Side-chain replacements in a minibinder against a GP-PDE domain-containing protein

The target is a GP-PDE domain-containing protein: MEEPDWEHRPEDREATSVLTLERLLGLVSDAGRRVELAIETKHPTRWAGQVEERLLLLLQRFGLGAPATAEDSPVRVMSFSARSLHRVRAASPTLPTVHLAQFVTPRLRDGRLPAGVRIAGPSIRIVRSHPAYIERLKQADHQVHVWTVNEPEDVDLCVRLGVDAVITNRPRAVLDQLGR

The starting binder is: MSSYEAELAVPLSEGIYVISAEIIEPNGKRAIIVKIKIPEELSEEEKKELITEEEFKEILKEFEKE

Co-folded model of the target and the binder:
Amino acid sequence: MEEPDWEHRPEDREATSVLTLERLLGLVSDAGRRVELAIETKHPTRWAGQVEERLLLLLQRFGLGAPATAEDSPVRVMSFSARSLHRVRAASPTLPTVHLAQFVTPRLRDGRLPAGVRIAGPSIRIVRSHPAYIERLKQADHQVHVWTVNEPEDVDLCVRLGVDAVITNRPRAVLDQLGR
Amino acid sequence: MSSYEAELAVPLSEGIYVISAEIIEPNGKRAIIVKIKIPEELSEEEKKELITEEEFKEILKEFEKE
Repeated sequence: MEEPDWEHRPEDREATSVLTLERLLGLVSDAGRRVELAIETKHPTRWAGQVEERLLLLLQRFGLGAPATAEDSPVRVMSFSARSLHRVRAASPTLPTVHLAQFVTPRLRDGRLPAGVRIAGPSIRIVRSHPAYIERLKQADHQVHVWTVNEPEDVDLCVRLGVDAVITNRPRAVLDQLGR
Repeated sequence: MSSYEAELAVPLSEGIYVISAEIIEPNGKRAIIVKIKIPEELSEEEKKELITEEEFKEILKEFEKE
């Protein structure tokens, strides 16, 4: 006796598959348009060095590890750890890097970034409380990428201060506000 | 206790997990921010928060609409 199993639409078990960075890069590579990626290495970690090495090997496999210029790179690496950024820059000097900051320190107030890092990533709380710091970053010809900007008032503030990018959980609302 | 040393027959690329992905709008260019960890860094709580492939595909669909 033969049981027809013509329709067994399995639950989409792939919908619960954990996403590896390799799979993500494959999906992005197949996307219908260029996708810019900002990859954050998490710190502190007892595995420092290994994280950066694995990341860079993977980027190289996708042709992303040694861009001709920073402007040509669809990938940038972000970290709160200056050491992490130093490791990345030592292996790939043209790969853009972002130094993330949650609160202001005396060194940050001078507009200084770790050697070779040209992008500051201050929190929105820093932008609200220390707008002069943002102005000093711009005067030093650094880019400024602010996180996490969700409120319309904060978007307006970032625009007024010449912030180069906002990181947001509400990209549609931000785009609408900016007319894009 | 030697999960990373004994299991390194696993391909290295499978050892980087995406723990979040968000669309960002850097100065008129849309981008996706991703936060990563290697498996050795994941706590049990973090394993519950890992992004799935299907969730990321929805992010990509939203990214491409605009």

All structures and binding effects described here are computed, not measured.

The binder is first altered by Glu25→Leu + Ile36→Ala, and its predicted grip loosens. Originally Glu25 rests on target Leu175, and Ile36 sits among target Leu21, Ile39, Thr41 and Leu55. The variant cannot be placed reliably. Alanine probably underfills that largely hydrophobic pocket, although the two effects cannot be separated.

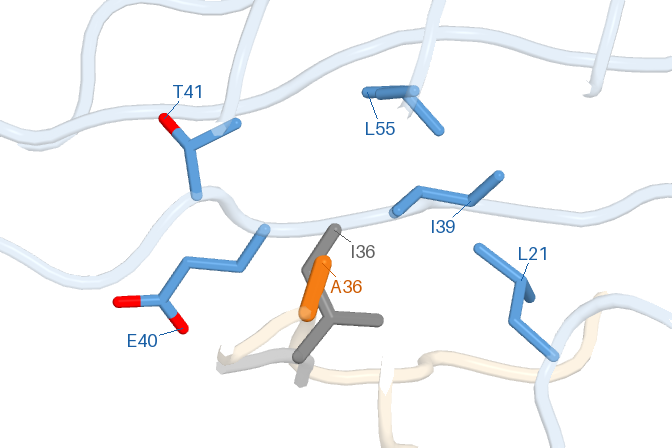
Ile36→Ala near target Leu21, Ile39 and Leu55, with the old side chain gray, the new one orange and target residues blue. In every panel, a dashed line is a polar contact in that particular model; a bond that most other predictions lack is treated as absent in the text.

For binding to the target, Glu53→Phe is predicted to be detrimental. Glu53, in the binder's third helix, forms a salt bridge with target Arg23 and a backbone hydrogen bond with target Ser17. Phenylalanine cannot supply the charge pairing, which may be why no dependable binding mode emerges.

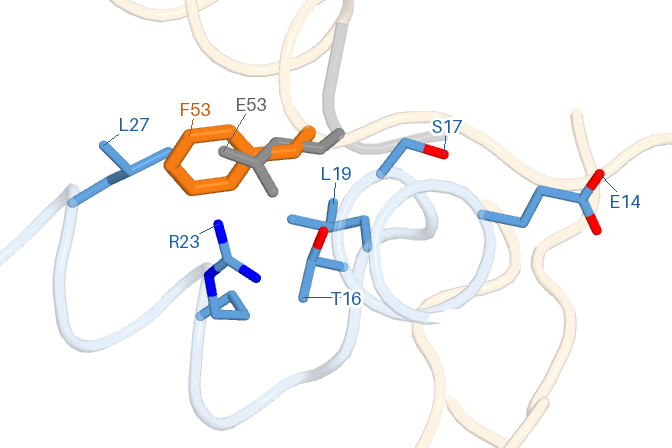
Glu53→Phe near target Ser17 and Arg23.

The Val34→Arg + Glu66→Pro replacements reduce predicted affinity. Val34, on the binder's second strand, lies against target Leu24 and Ile39 and pairs with the backbone of target Ala38 and Glu40, whereas Glu66 only grazes target Arg33. The variant's placement is uncertain, plausibly because a long, charged arginine fits poorly among nonpolar neighbors.

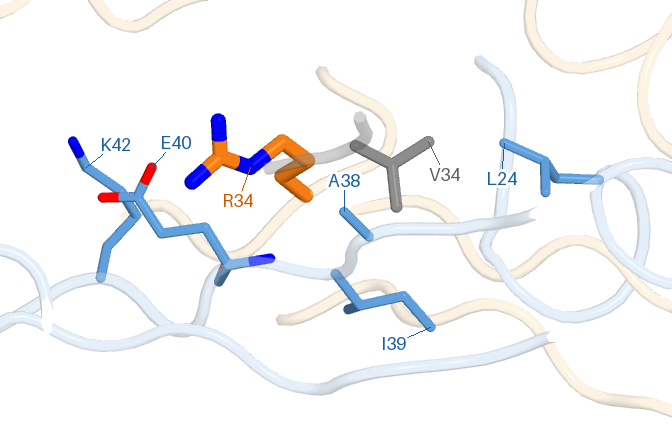
Val34→Arg, overlaid on the earlier design's pose, near target Leu24 and Ile39.

With Pro11→Leu + Glu64→Leu, the modelled grip tightens. Position 11, in the first helix, makes no lasting target contact with either side chain. In the third helix, Leu64 gives up glutamate's hydrogen bond to target Gly32, but lies against target Ala31 and Arg33 and makes a backbone hydrogen bond to the latter. Binder Leu60 also reaches target Val35. Better seating of this helix is a plausible cause, though neither replacement is tested alone. This variant succeeds the starting design as the running best.

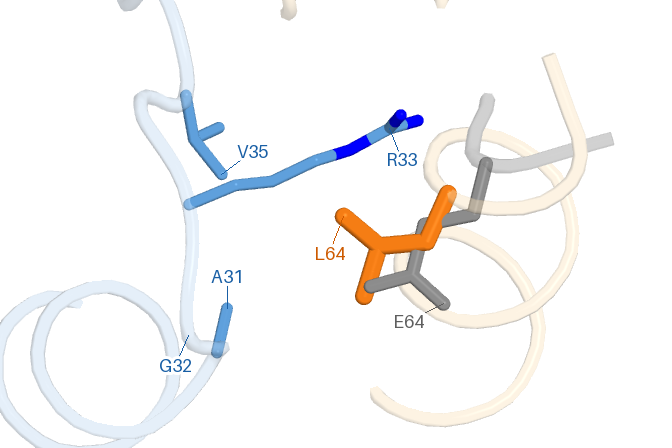
Glu64→Leu near target Ala31, Gly32 and Arg33.

Ala31→Tyr is computed to be detrimental to binding. On the second strand, tyrosine keeps alanine's contact with target Glu36 and adds a hydrogen bond to target Arg76, but the binder shifts. Accommodating the ring may cost more than the new bond returns.

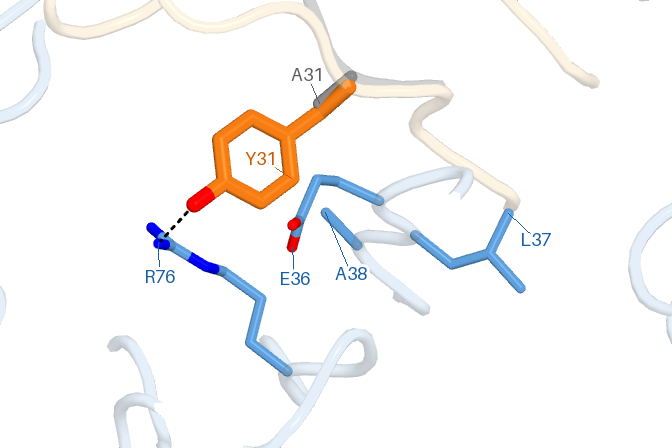
Ala31→Tyr near target Glu36 and Arg76.

The Pro26→Ile replacement enhances predicted affinity. In the running best, Pro26, at the end of the first strand, only brushes target Arg76, His145, Ala165 and Val166. Isoleucine settles against the first three, and the binder shifts, its Gly15 regaining a hydrogen bond to target Arg54. A β-branched side chain suits a strand and probably fills this site better. Ile26 is carried forward.

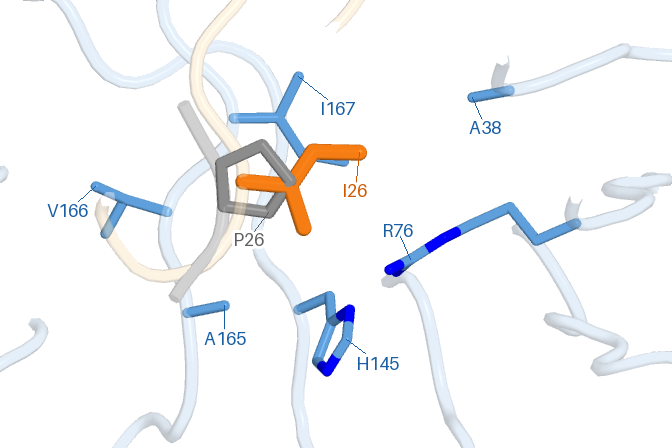
Pro26→Ile near target Arg76, His145 and Ala165.

The binder is altered by Ile23→His + Glu54→Asn, and its predicted grip loosens greatly. Ile23, on the first strand, lightly touches target Thr168 and Asn169, while histidine leans on target Pro171. Binder position 54 loses only a faint contact with target His8. These contacts do not explain so large a loss, which cannot be assigned to either replacement.

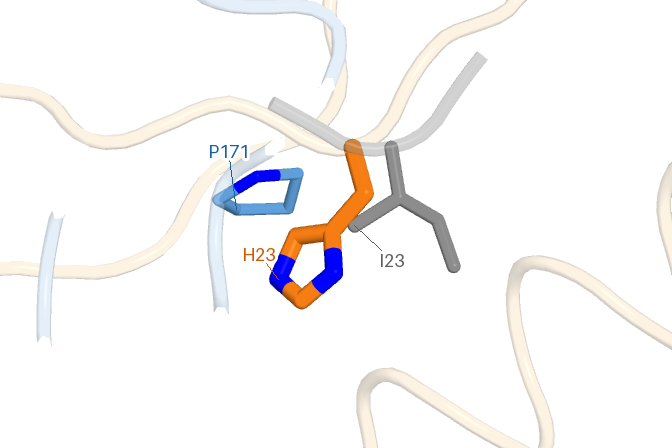
Ile23→His near target Pro171.

For binding, Gly15→Glu + Val18→Phe is expected to be detrimental. Val18, on the first strand, pairs with the backbone of target Leu19 and nestles among target Leu19, Leu21 and Leu24. Phenylalanine keeps no stable contact. In the preceding loop, position 15 loses its hydrogen bond to target Arg54, and Ile16 leaves target Arg54 and Leu55 as the binder shifts. Either larger side chain could be prying this segment away.

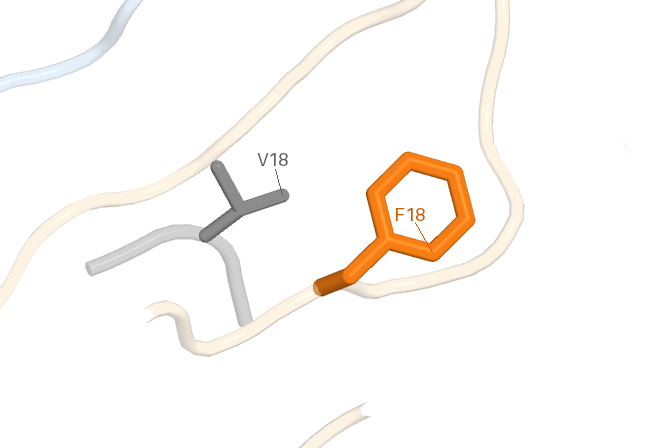
Val18→Phe, with the old binder overlaid on the new pose and no target residue near enough to draw.

The Ile24→Ser + Ile32→Met replacements reduce computed affinity. Ser24 trades packing against target Ile167 for a hydrogen bond to the backbone of target Thr168. Met32 keeps the strand pairing but moves from target Val35 to Leu37, and binder Ile33 loses target Met78. Removing two branched, nonpolar side chains likely weakens the packing of the strands.

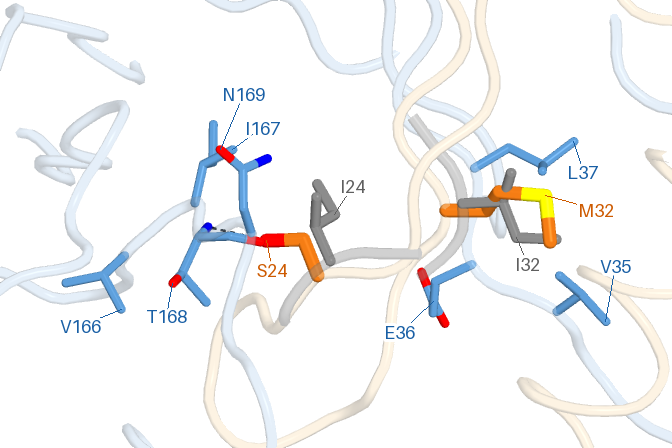
Ile24→Ser + Ile32→Met near target Val35, Leu37, Ile167 and Thr168.

With Leu60→Val, the modelled grip loosens. Leucine reaches from the third helix to target Trp6 and Leu27, while valine reaches only Trp6, and binder Leu64 loses target Ala31. Valine is both shorter and less suited to a helix, and either property may contribute.

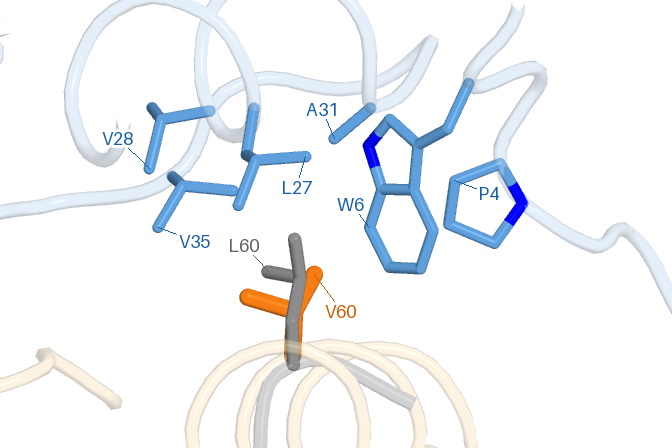
Leu60→Val near target Trp6 and Leu27.

For binding, Glu53→Gln is predicted to be about neutral. Glutamine retains the backbone bond to target Ser17 and exchanges the salt bridge with target Arg23 for a hydrogen bond. Taken with the phenylalanine variant, this suggests that a polar partner for the arginine matters more than a full charge. The running best keeps Glu53.

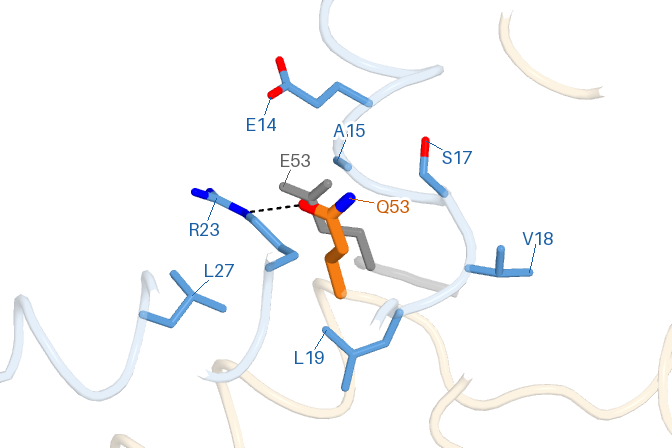
Glu53→Gln near target Ser17, Leu19 and Arg23.

The Glu54→Met replacement leaves predicted affinity about the same and is not retained. Methionine rests on target Ala15, whereas glutamate only skims target His8. This tolerance hints, without proving, that His23 is the more damaging half of Ile23→His + Glu54→Asn.

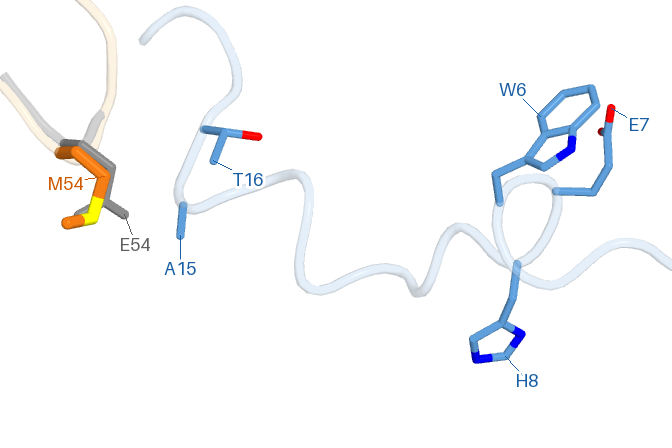
Glu54→Met near target His8 and Ala15.

The binder is altered by Ile19→Glu, and its predicted grip tightens. Ile19, on the first strand, just reaches target Lys42. Glutamate makes no persistent contact, and binder Ile51 loses its hold on target Leu19, so the contacts do not account for the gain. A negative charge may help because target Lys42 and binder Lys37 lie close together here. Glu19 joins the running best.

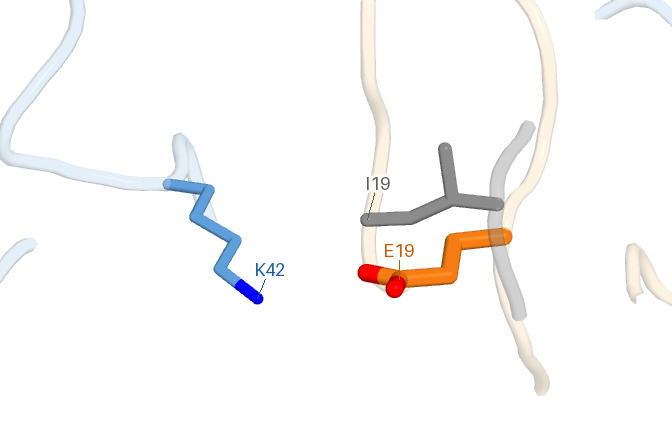
Ile19→Glu near target Lys42.

Leu64→Gln is computed to be roughly neutral for binding. Glutamine still lies against target Arg33, and it hydrogen-bonds to the backbone of target Ala31 in place of leucine's packing there. The position apparently need not be hydrophobic, since two quite different uncharged side chains serve. Leu64 stays.

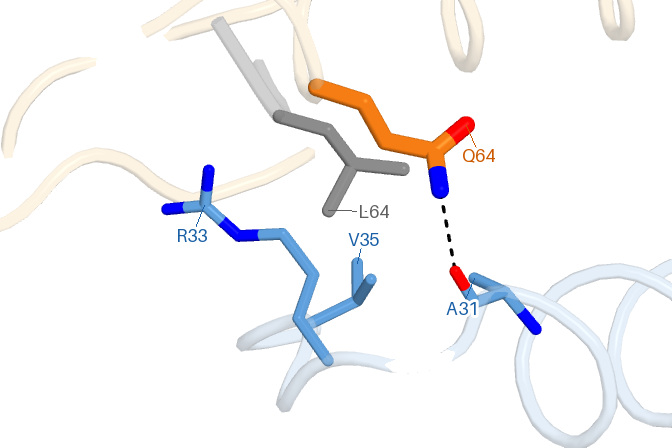
Leu64→Gln near target Ala31 and Arg33.

The Glu22→Ile + Glu62→Trp replacements reduce expected affinity. Glu22, on the first strand, hydrogen-bonds to target Asn169, and Glu62, in the third helix, forms a salt bridge with target Arg172. Both new side chains instead meet target Trp6 and Pro171. The binder shifts, and its Gly15 and Ile16 lose their contacts with target Arg54. New hydrophobic packing seems not to repay the lost polar bonds and the disturbed loop.

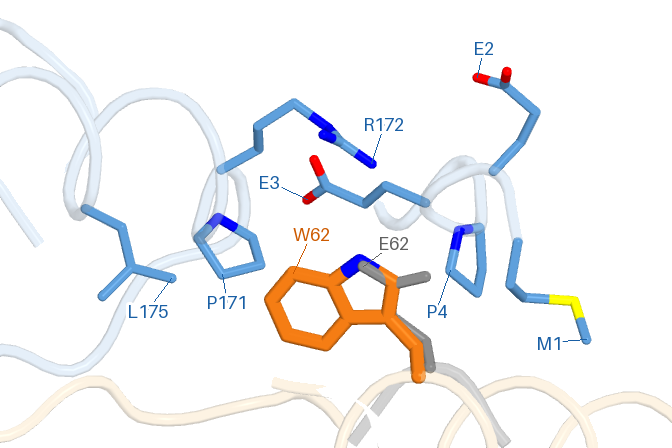
Glu62→Trp near target Pro4, Pro171 and Arg172.

With Lys37→Ser, the modelled grip stays much as it was. Serine removes a positive charge from the second strand beside target Lys42, which now forms a salt bridge with binder Glu19. It also gives up most of the packing against that lysine, so the effects may cancel. The running best keeps Lys37.

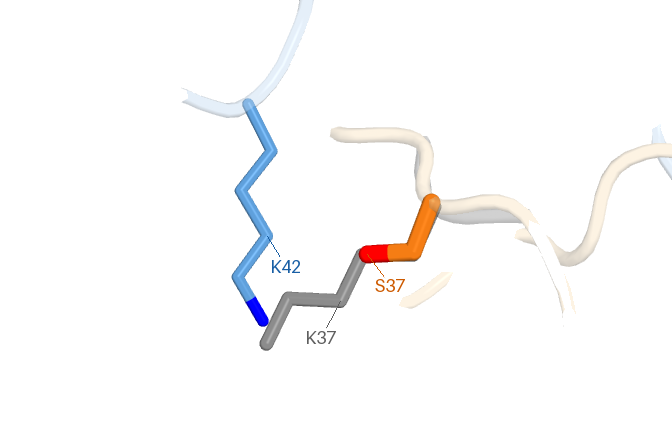
Lys37→Ser near target Lys42.

For binding, Ile36→Trp is predicted to be detrimental. Tryptophan loses isoleucine's contacts with target Leu21, Ile39 and Leu55 and lies against target Glu40, Thr41, Lys42 and Val51. Binder Ile16 and Ile38 also lose contacts. The ring appears too large for the pocket that isoleucine fills.

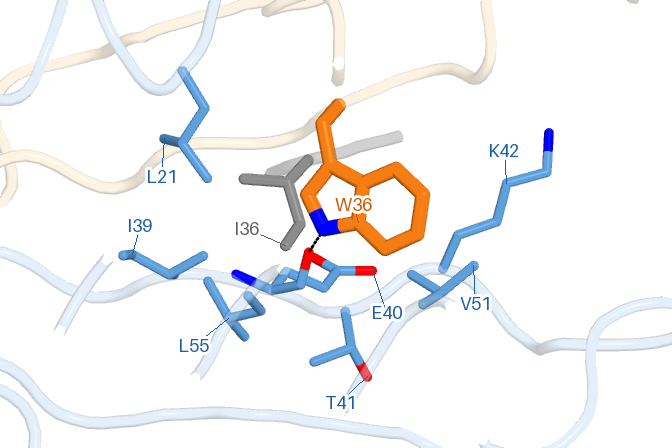
Ile36→Trp near target Leu21, Ile39, Lys42 and Leu55.

The best design overall carries Pro11→Leu + Ile19→Glu + Pro26→Ile + Glu64→Leu, has a confidently modelled interface, and is predicted to bind far better than the start: MSSYEAELAVLLSEGIYVESAEIIEINGKRAIIVKIKIPEELSEEEKKELITEEEFKEILKEFLKE

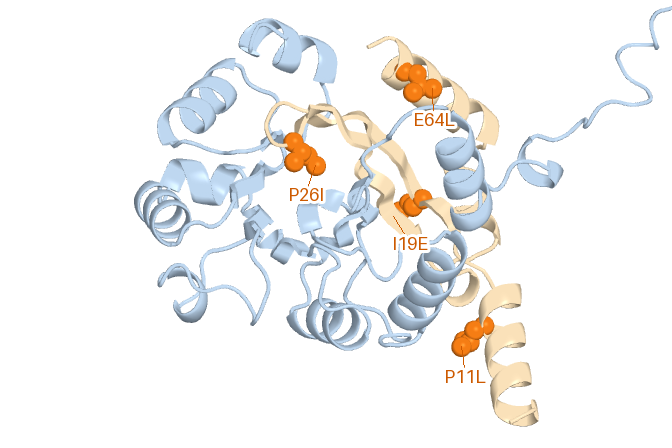
The final complex, with the target pale blue, the binder pale orange and side chains that differ from the start as orange spheres.

The predictions favor a binder whose second strand pairs with the backbone of target Glu36, Ala38 and Glu40 through branched, nonpolar residues at positions 32, 34 and 36. Similar side chains at binder positions 16 and 18 cover the leucines around target Leu21, while isoleucines at 24 and 26 meet target Ile167 and Ala165. In the third helix, Phe56 and Leu60 cover target Leu27, and position 64 accepts leucine or glutamine.

Around this core, the predictions favor glutamate or glutamine at binder position 53 for target Arg23, glutamate over isoleucine at 19, and keeping the glutamates at 22 and 62 for target Asn169 and Arg172. They disfavor aromatic rings at binder positions 31, 36 and 53 and shortening Leu60. Paired replacements, which are less conclusive, also caution against enlarging Gly15 or Val18, shrinking Ile36, and placing polar or charged side chains at 23, 24 or 34.